How can a small protein hold on to a surface where exposed hydrophobic side chains lie beside a cluster of acids? This site on the bacterial killer suppression protein presents tyrosine, leucine, proline and methionine, which gain from being shielded from water, next to aspartates and glutamates, which are costly to bury without a partner.

Target sequence: MDIIFKRKKDRDLVNNDSKLKQKYKGNQRRHKLIRARLDELADAENLMTLRYLPQSNCHELKGNRKGQLAVNLDKGFRIIFEPANIPIPEKKDGGLDWEGVTVVRILDLSEDYHE

The starting binder is a helical miniprotein of 73 residues: SETRAERIARKRGFALRAISAYENGLLPDVTPELLRFVERVLERMGPHMTPEERERAQAVLESVRAKLEAQRQ

Backbone model:
Amino acid sequence: MDIIFKRKKDRDLVNNDSKLKQKYKGNQRRHKLIRARLDELADAENLMTLRYLPQSNCHELKGNRKGQLAVNLDKGFRIIFEPANIPIPEKKDGGLDWEGVTVVRILDLSEDYHE
Amino acid sequence: SETRAERIARKRGFALRAISAYENGLLPDVTPELLRFVERVLERMGPHMTPEERERAQAVLESVRAKLEAQRQ
Repeated sequence: MDIIFKRKKDRDLVNNDSKLKQKYKGNQRRHKLIRARLDELADAENLMTLRYLPQSNCHELKGNRKGQLAVNLDKGFRIIFEPANIPIPEKKDGGLDWEGVTVVRILDLSEDYHE
Repeated sequence: SETRAERIARKRGFALRAISAYENGLLPDVTPELLRFVERVLERMGPHMTPEERERAQAVLESVRAKLEAQRQ
């Protein structure tokens, strides 16, 4: 899928592996998992394809985060993103049409679920 | 920048990880979307797979087809 970023800072961070490693020094897995999840998002033809990689646990969020999605990192941290197709693909019966999602916007590279 | 060969290898790796997830019983549901995905994997990545990898992907395709047919009954 095409990946865009809400924040220029996050785009610049993921395009510089040294900065990514430095930001998450003390957690050897965090930056590797961020890279892996972004590569999976990039490689997927559409959002439905991520369901075939169960380690990511890609799912829709609820409540005040309705319309956003998450993929898992380590220790309950997540990448938060949203569909960025215009218009956002919807099924006839309501809900997100995962096969129609081909563009995503990254909102947060490392969201702590318990914050 | 990424070469064409590197992009093909990365996409093949993604496809084989998904095939492995099915083989290991890690996918909760068998759906028409999964069937279409496995068909595309064989069409697009099959030429870049080993014969053994293609046999695995073909066996998964046949298994997904059989399970979907059983669900329709």

All structures and changes in binding described here are computational predictions, not experimental observations. Each new design is made from the working design, the best so far, and compared with it. Residues belong to the binder unless identified as the target's.

## Design 1: positions 41 and 44

Problem: What do Val41→Leu and Arg44→Leu, both in helix 2, do to the starting binder?

Solution: Predicted affinity falls, and the starting binder remains the working design. Arg44 forms a salt bridge with target Glu45, while Val41 has no stable partner on the target. The mutant cannot be placed reliably. Losing the charge pair is a plausible cause, though the two mutations are not tested separately.

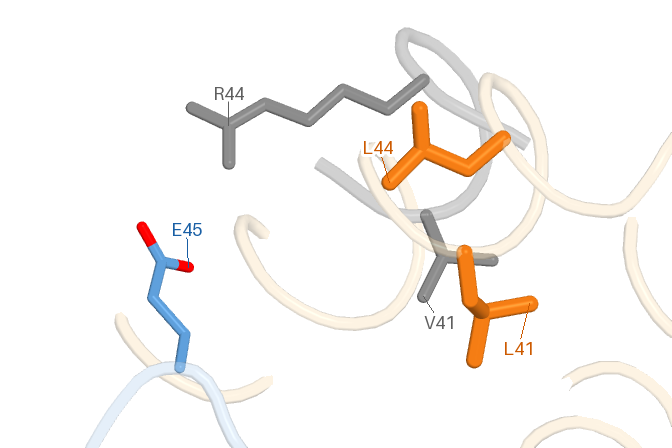
Arg44→Leu and Val41→Leu with target Glu45, showing old side chains in gray, new ones in orange and the target residue in blue. In every panel, a dashed line is a polar contact in that particular model; the discussion ignores those that don't recur across predictions.

## Design 2: positions 21 and 24

Problem: How does the binder respond to Ala21→Ser and Asn24→Gln in helix 1?

Solution: Predicted affinity rises, and both mutations enter the working design. Ser21 keeps alanine's contact with target Pro54 and adds a hydrogen bond to the backbone of target Tyr52. Binder Leu27 now reaches that proline too. Position 24 makes no lasting contact before or after, so the small hydroxyl at 21 is the likelier contributor.

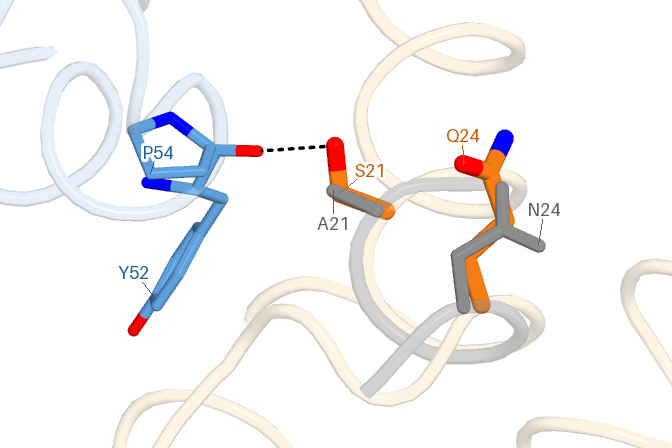
Ala21→Ser and Asn24→Gln with target Tyr52 and Pro54.

## Design 3: positions 29 and 37

Problem: What follows from Asp29→Glu in the loop and Phe37→Ala in helix 2?

Solution: Predicted affinity falls sharply, and neither mutation is kept. Phe37 rests against target Thr49 and Tyr52, whereas Asp29 does not engage the target. No dependable complex emerges for the mutant. Removing the ring may leave a gap that this version of the binder cannot close.

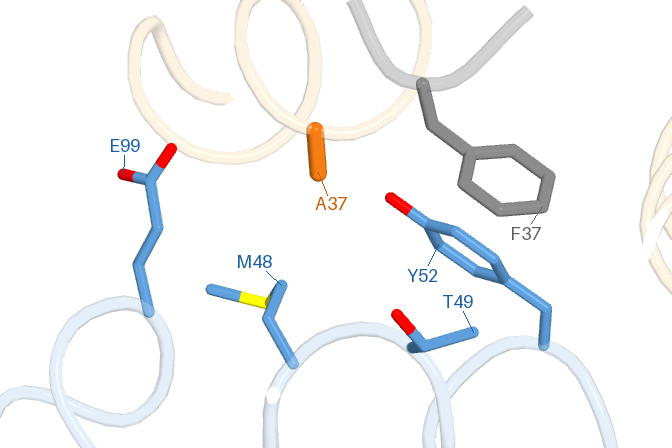
Phe37→Ala with target Met48, Thr49, Tyr52 and Glu99.

## Design 4: positions 10, 26 and 36

Problem: What is the effect of Arg10→Asn in helix 1, Leu26→Met in the loop and Arg36→His in helix 2?

Solution: Predicted affinity holds about level, and the working design stays. The salt bridges from Arg10 to target Asp43 and from Arg36 to target Glu99 disappear, while Met26 sits more fully against target Pro54 than leucine does. Either better packing offsets the lost charges, or these bridges contribute little, as is common for ion pairs exposed to water.

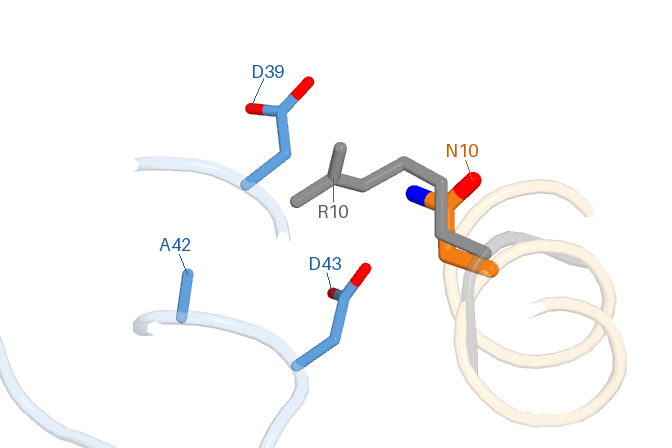
Arg10→Asn with target Asp39, Ala42 and Asp43.

## Design 5: positions 38 and 44

Problem: How does helix 2 take Val38→Gly together with Arg44→Leu?

Solution: There is a large fall in predicted affinity, so the pair is dropped. Val38 has no regular target contact, and leucine cannot replace the salt bridge from Arg44 to target Glu45. Glycine may also loosen the helix, but the mutant's position on the target is too uncertain to show which change matters.

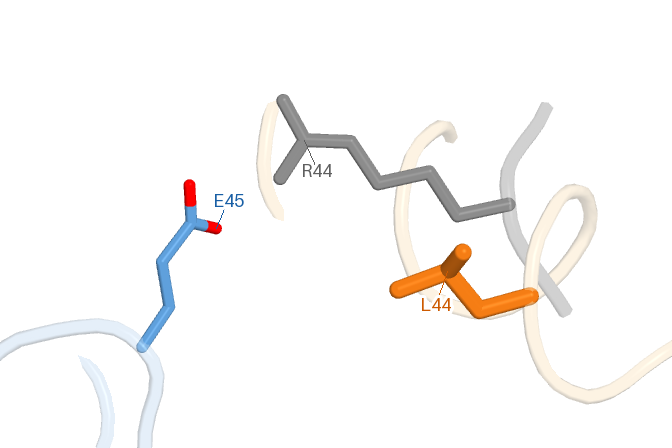
Arg44→Leu with target Glu45.

## Design 6: positions 37 and 44

Problem: What happens when Phe37→Ala is paired with Arg44→Leu in helix 2?

Solution: Predicted affinity falls steeply, leaving the working design unchanged. The helix gives up both the ring that covers target Thr49 and Tyr52 and the charge that meets target Glu45, and no credible binding arrangement appears. Every design with Arg44→Leu so far has fared worse, which casts suspicion on it without isolating it.

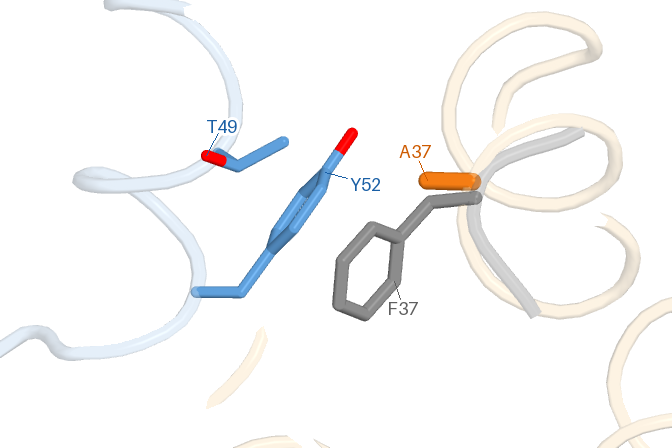
Phe37→Ala, laid onto the earlier design's pose, with target Thr49 and Tyr52.

## Design 7: positions 26 and 27

Problem: What comes of Leu26→Phe and Leu27→Gln, neighbors in the loop?

Solution: Predicted affinity falls a long way, and both leucines stay. Leu26 only grazes target Pro54, but Leu27 lies against both target Tyr52 and Pro54. The mutant has no well-defined placement. A polar amide probably suits those rings poorly, though the bulkier Phe26 could also interfere.

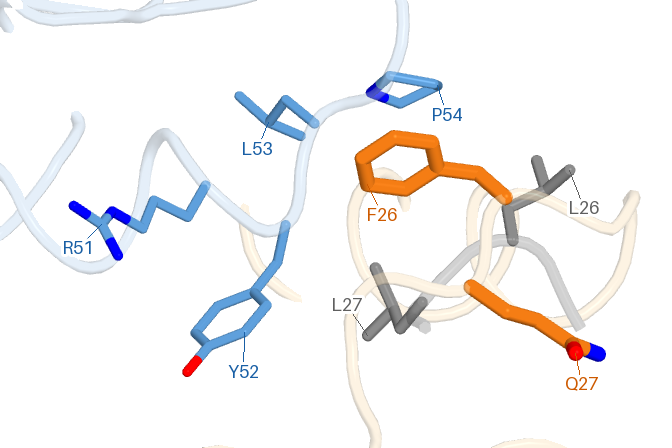
Leu26→Phe and Leu27→Gln with target Arg51, Tyr52, Leu53 and Pro54.

## Design 8: positions 10 and 27

Problem: How do Arg10→Tyr in helix 1 and Leu27→Ile in the loop fare?

Solution: Predicted affinity falls heavily, and neither is adopted. Tyrosine cannot reproduce the salt bridge to target Asp43, and isoleucine, branching nearer the backbone, may fit target Tyr52 and Pro54 less well. Design 4 tolerates losing that bridge, so shape seems a likelier cause than charge, although there is no trustworthy complex to inspect.

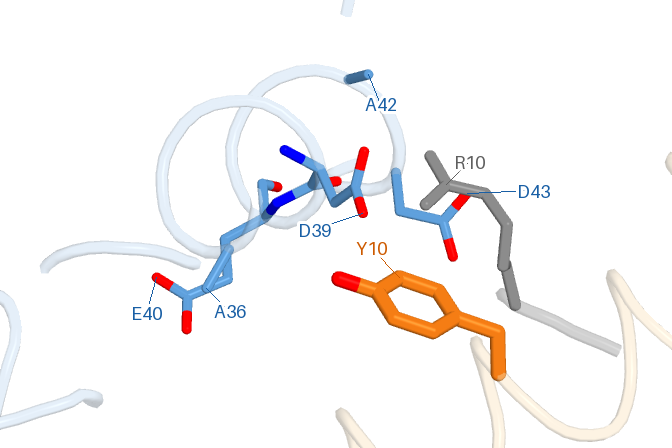
Arg10→Tyr with target Asp39, Glu40 and Asp43.

## Design 9: positions 14 and 17

Problem: What do Phe14→Asn and Arg17→Met, a turn apart in helix 1, bring about?

Solution: Predicted affinity falls sharply, and the design is set aside. Phe14 spans target Glu40, Asp43, Ala44, Thr49 and Leu53, while Asn14 merely brushes target Glu40 and Leu53. Met17 meets target Gln55 in place of arginine's salt bridge to target Glu40. The Ser21 hydrogen bond and some packing by Arg10 and Leu27 also go, suggesting that the original pair helps seat the whole binder.

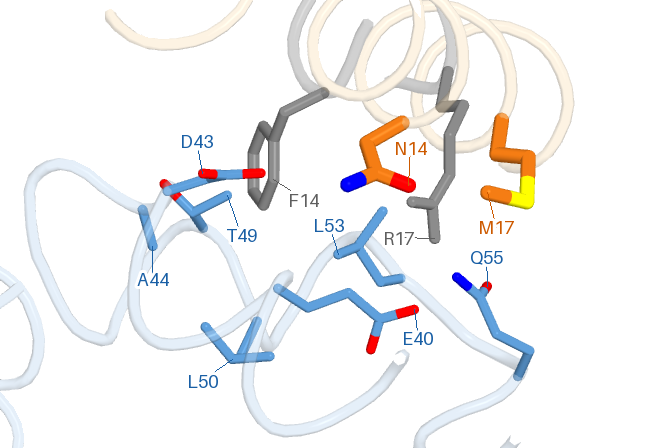
Phe14→Asn and Arg17→Met with target Glu40, Asp43, Ala44, Thr49, Leu53 and Gln55.

## Design 10: positions 37 and 38

Problem: What results from Phe37→Ala and Val38→Gly, side by side in helix 2?

Solution: Predicted affinity rises, and this becomes the working design. Ala37 retains contact with target Tyr52 and trades target Thr49 for Met48, while Gly38 lightly touches the same tyrosine. Leu34 gains packing with target Arg51, and Lys11 forms a salt bridge to target Asp43 as Arg10 stops packing there.

Each mutation has fared badly with other partners. Shrinking both neighbors together, with Arg44 still present, may let the helix settle differently against the target.

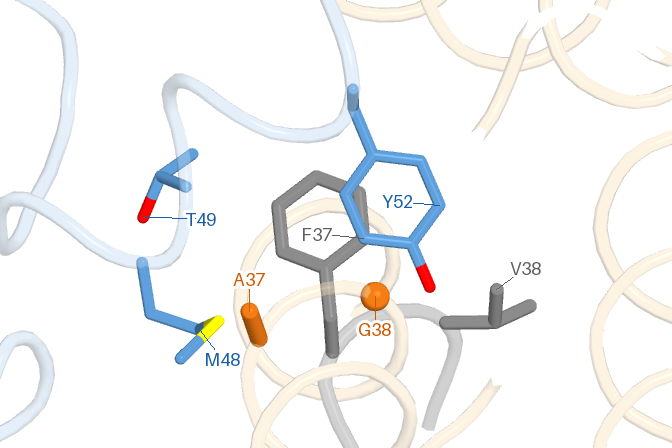
Phe37→Ala and Val38→Gly with target Met48, Thr49 and Tyr52.

## Design 11: positions 28 and 38

Problem: Where do Pro28→Ala in the loop and Gly38→Ile in helix 2 lead?

Solution: They lead to a large fall in predicted affinity and are discarded. Pro28 just reaches target Arg51, and Gly38 skims target Tyr52. The mutant's binding geometry is unresolved, but isoleucine could crowd the tyrosine, and losing proline could make the loop more flexible.

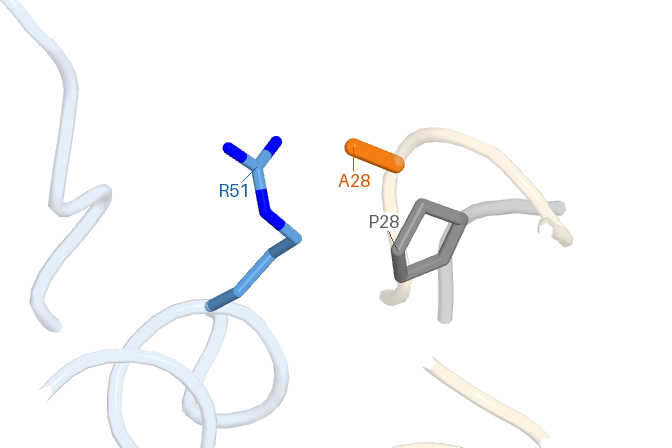
Pro28→Ala with target Arg51.

## Design 12: positions 10 and 33

Problem: What changes with Arg10→Tyr in helix 1 and Glu33→Arg in helix 2?

Solution: Predicted affinity falls steeply, so the working design stands. Glu33 lies against target Met48 and the like-charged target Glu99, which makes charge reversal look attractive, yet the mutant finds no convincing fit. Tyr10 forfeits the salt bridge to target Asp43 and also appears in the unsuccessful Design 8, so the reversal cannot be judged alone.

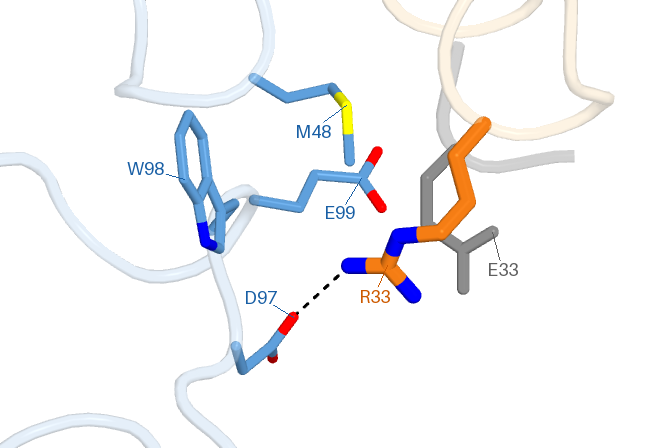
Glu33→Arg with target Met48, Asp97, Trp98 and Glu99.

## Design 13: positions 58, 63 and 64

Problem: What is the effect of Gln58→Leu, Ser63→Asp and Val64→Ser in helix 3?

Solution: Predicted affinity rises, and all three join the working design. None of these positions holds a contact with the target before or after. Elsewhere, Lys11 switches from a salt bridge with target Asp43 to packing against it. The contacts do not explain the gain.

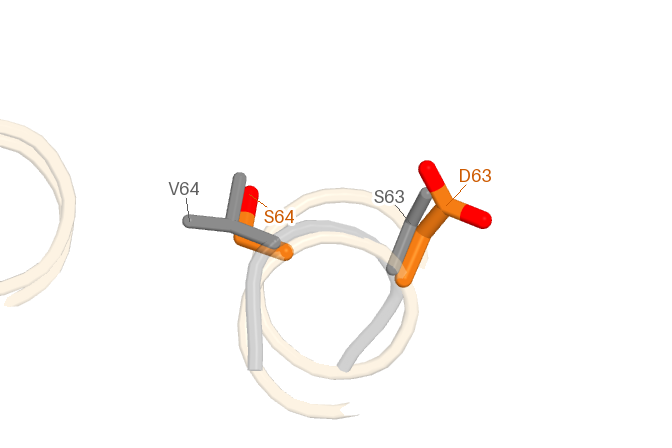
Val64→Ser and Ser63→Asp, with no target residue near enough to draw.

## Design 14: positions 18 and 26

Problem: How does the binder take Ala18→Ser in helix 1 and Leu26→Ile in the loop?

Solution: Predicted affinity falls a great deal, and neither is retained. Ser18 still meets target Tyr52 and Ile26 still grazes target Pro54, but Lys11 loses its packing with target Asp43, as does Glu33 with target Glu99. A hydroxyl may be costly to bury against the tyrosine, though the local contacts hardly account for so large a change.

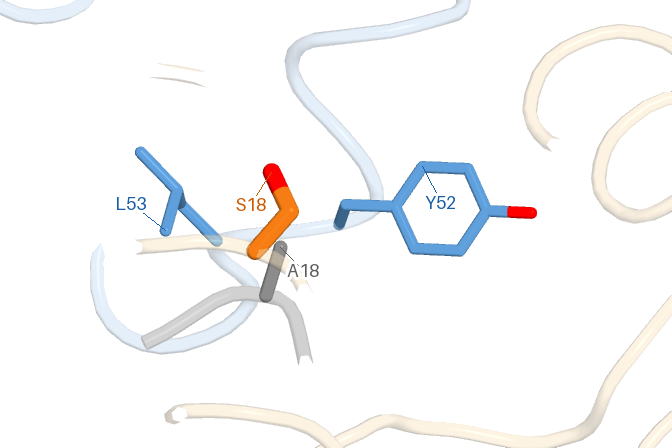
Ala18→Ser with target Tyr52 and Leu53.

## Design 15: positions 14 and 17

Problem: What happens with Phe14→Tyr and Arg17→Gln in helix 1?

Solution: Predicted affinity falls far below that of the working design, which stays. Glutamine lacks the charge that pairs Arg17 with target Glu40, and tyrosine adds a hydroxyl to the ring lying over target Ala44, Thr49 and Leu53. Either could be responsible, and the mutant cannot be positioned with confidence.

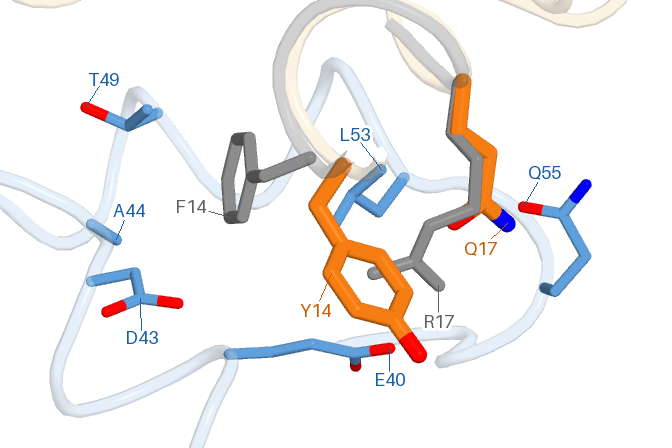
Phe14→Tyr and Arg17→Gln, laid onto the earlier design's pose, with target Glu40, Asp43, Ala44, Thr49 and Leu53.

## Design 16: positions 26, 34 and 41

Problem: What comes of Leu26→Tyr in the loop with Leu34→Ile and Val41→Glu in helix 2?

Solution: Predicted affinity falls sharply, and none is carried forward. Tyr26 makes fuller contact with target Pro54. Ile34 preserves the backbone hydrogen bond to target Tyr52 but loses target Met48, and Glu41 puts a negative charge near target Glu45. Contacts along helix 1 also rearrange. Repulsion and poorer packing plausibly outweigh any benefit in the loop.

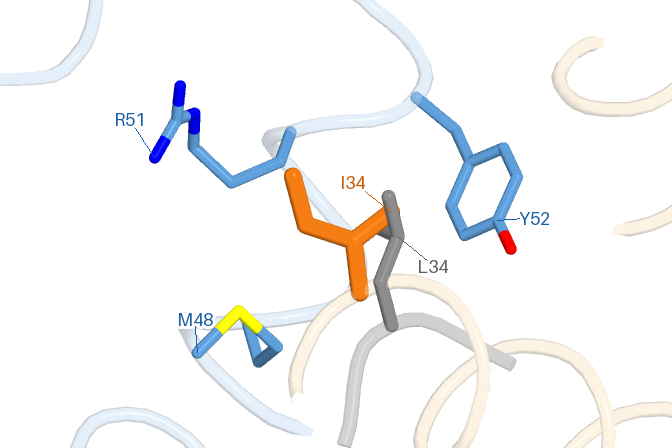
Leu34→Ile with target Met48, Arg51 and Tyr52.

## Design 17: positions 14 and 28

Problem: How do Phe14→Tyr in helix 1 and Pro28→Glu in the loop fare together?

Solution: The result is a steep fall in predicted affinity, and the working design is unchanged. Tyr14 keeps phenylalanine's partners and adds a hydrogen bond to the backbone of target Thr49. However, Glu28 loses proline's light touch on target Arg51, Ser21 leaves target Pro54, and Ala37 leaves target Tyr52. The hydroxyl or the altered loop may shift the binder at a cost that the new bond cannot repay.

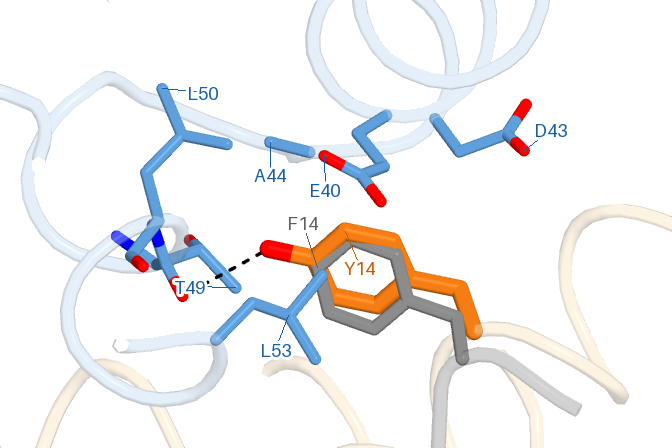
Phe14→Tyr with target Glu40, Asp43, Ala44, Thr49 and Leu53.

## Design 18: positions 14, 17 and 21

Problem: What do Phe14→Ser, Arg17→Asn and Ser21→Leu do along helix 1?

Solution: Predicted affinity falls heavily, and the mutations are left behind. They remove the broad aromatic contact and the salt bridge to target Glu40 while adding bulk at the position facing target Pro54. No reliable complex is predicted, perhaps because this face of the helix no longer matches the target in shape or charge.

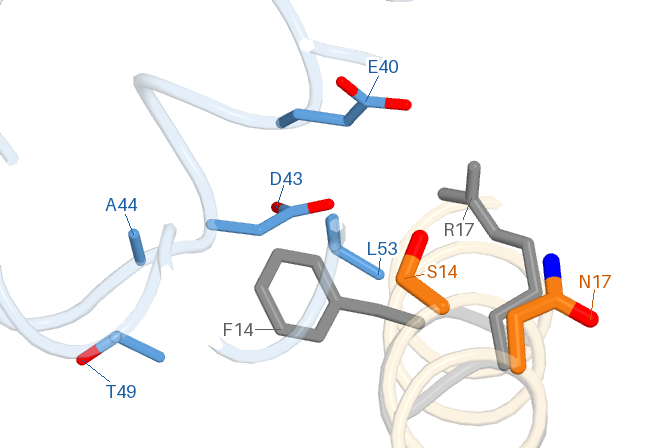
Phe14→Ser and Arg17→Asn, laid onto the earlier design's pose, with target Glu40, Asp43, Ala44, Thr49 and Leu53.

## What this target wants

Design 13 is the best overall, with predicted affinity far above that of the start. It carries Ala21→Ser, Asn24→Gln, Phe37→Ala, Val38→Gly, Gln58→Leu, Ser63→Asp and Val64→Ser, and its interface is modelled with confidence.

Final sequence: SETRAERIARKRGFALRAISSYEQGLLPDVTPELLRAGERVLERMGPHMTPEERERALAVLEDSRAKLEAQRQ

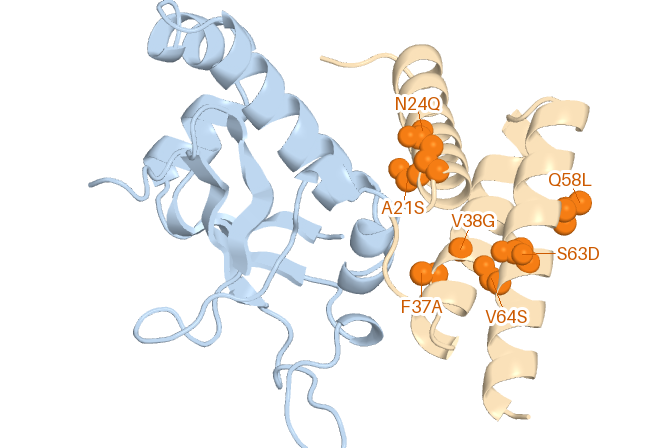
The final complex, with the target in pale blue, the binder in pale orange and side chains that differ from the start as orange spheres.

The predictions favor a nonpolar center bordered by positive charge. Phe14 covers the patch around target Ala44, Thr49 and Leu53, while Arg17 pairs with target Glu40. Ala18, Leu27, Leu34 and Ala37 surround target Tyr52, and a small serine at 21 fits beside target Pro54. Small side chains at 37 and 38 are favored as a pair. At the rim, Arg10, Arg36 and Arg40 meet target Asp43, Glu99 and Glu45 respectively, although the first two arginines appear replaceable in at least one combination.

Since every design combines mutations, the warnings are inferences. The predictions favor keeping polar groups away from positions 14, 18 and 27, retaining the charge at 17 and the proline at 28, and avoiding tyrosine at 10 and leucine at 44. They also weigh against isoleucine in place of the interface leucines, bulk at 38 once 37 is small, and an acid at 41 beside target Glu45.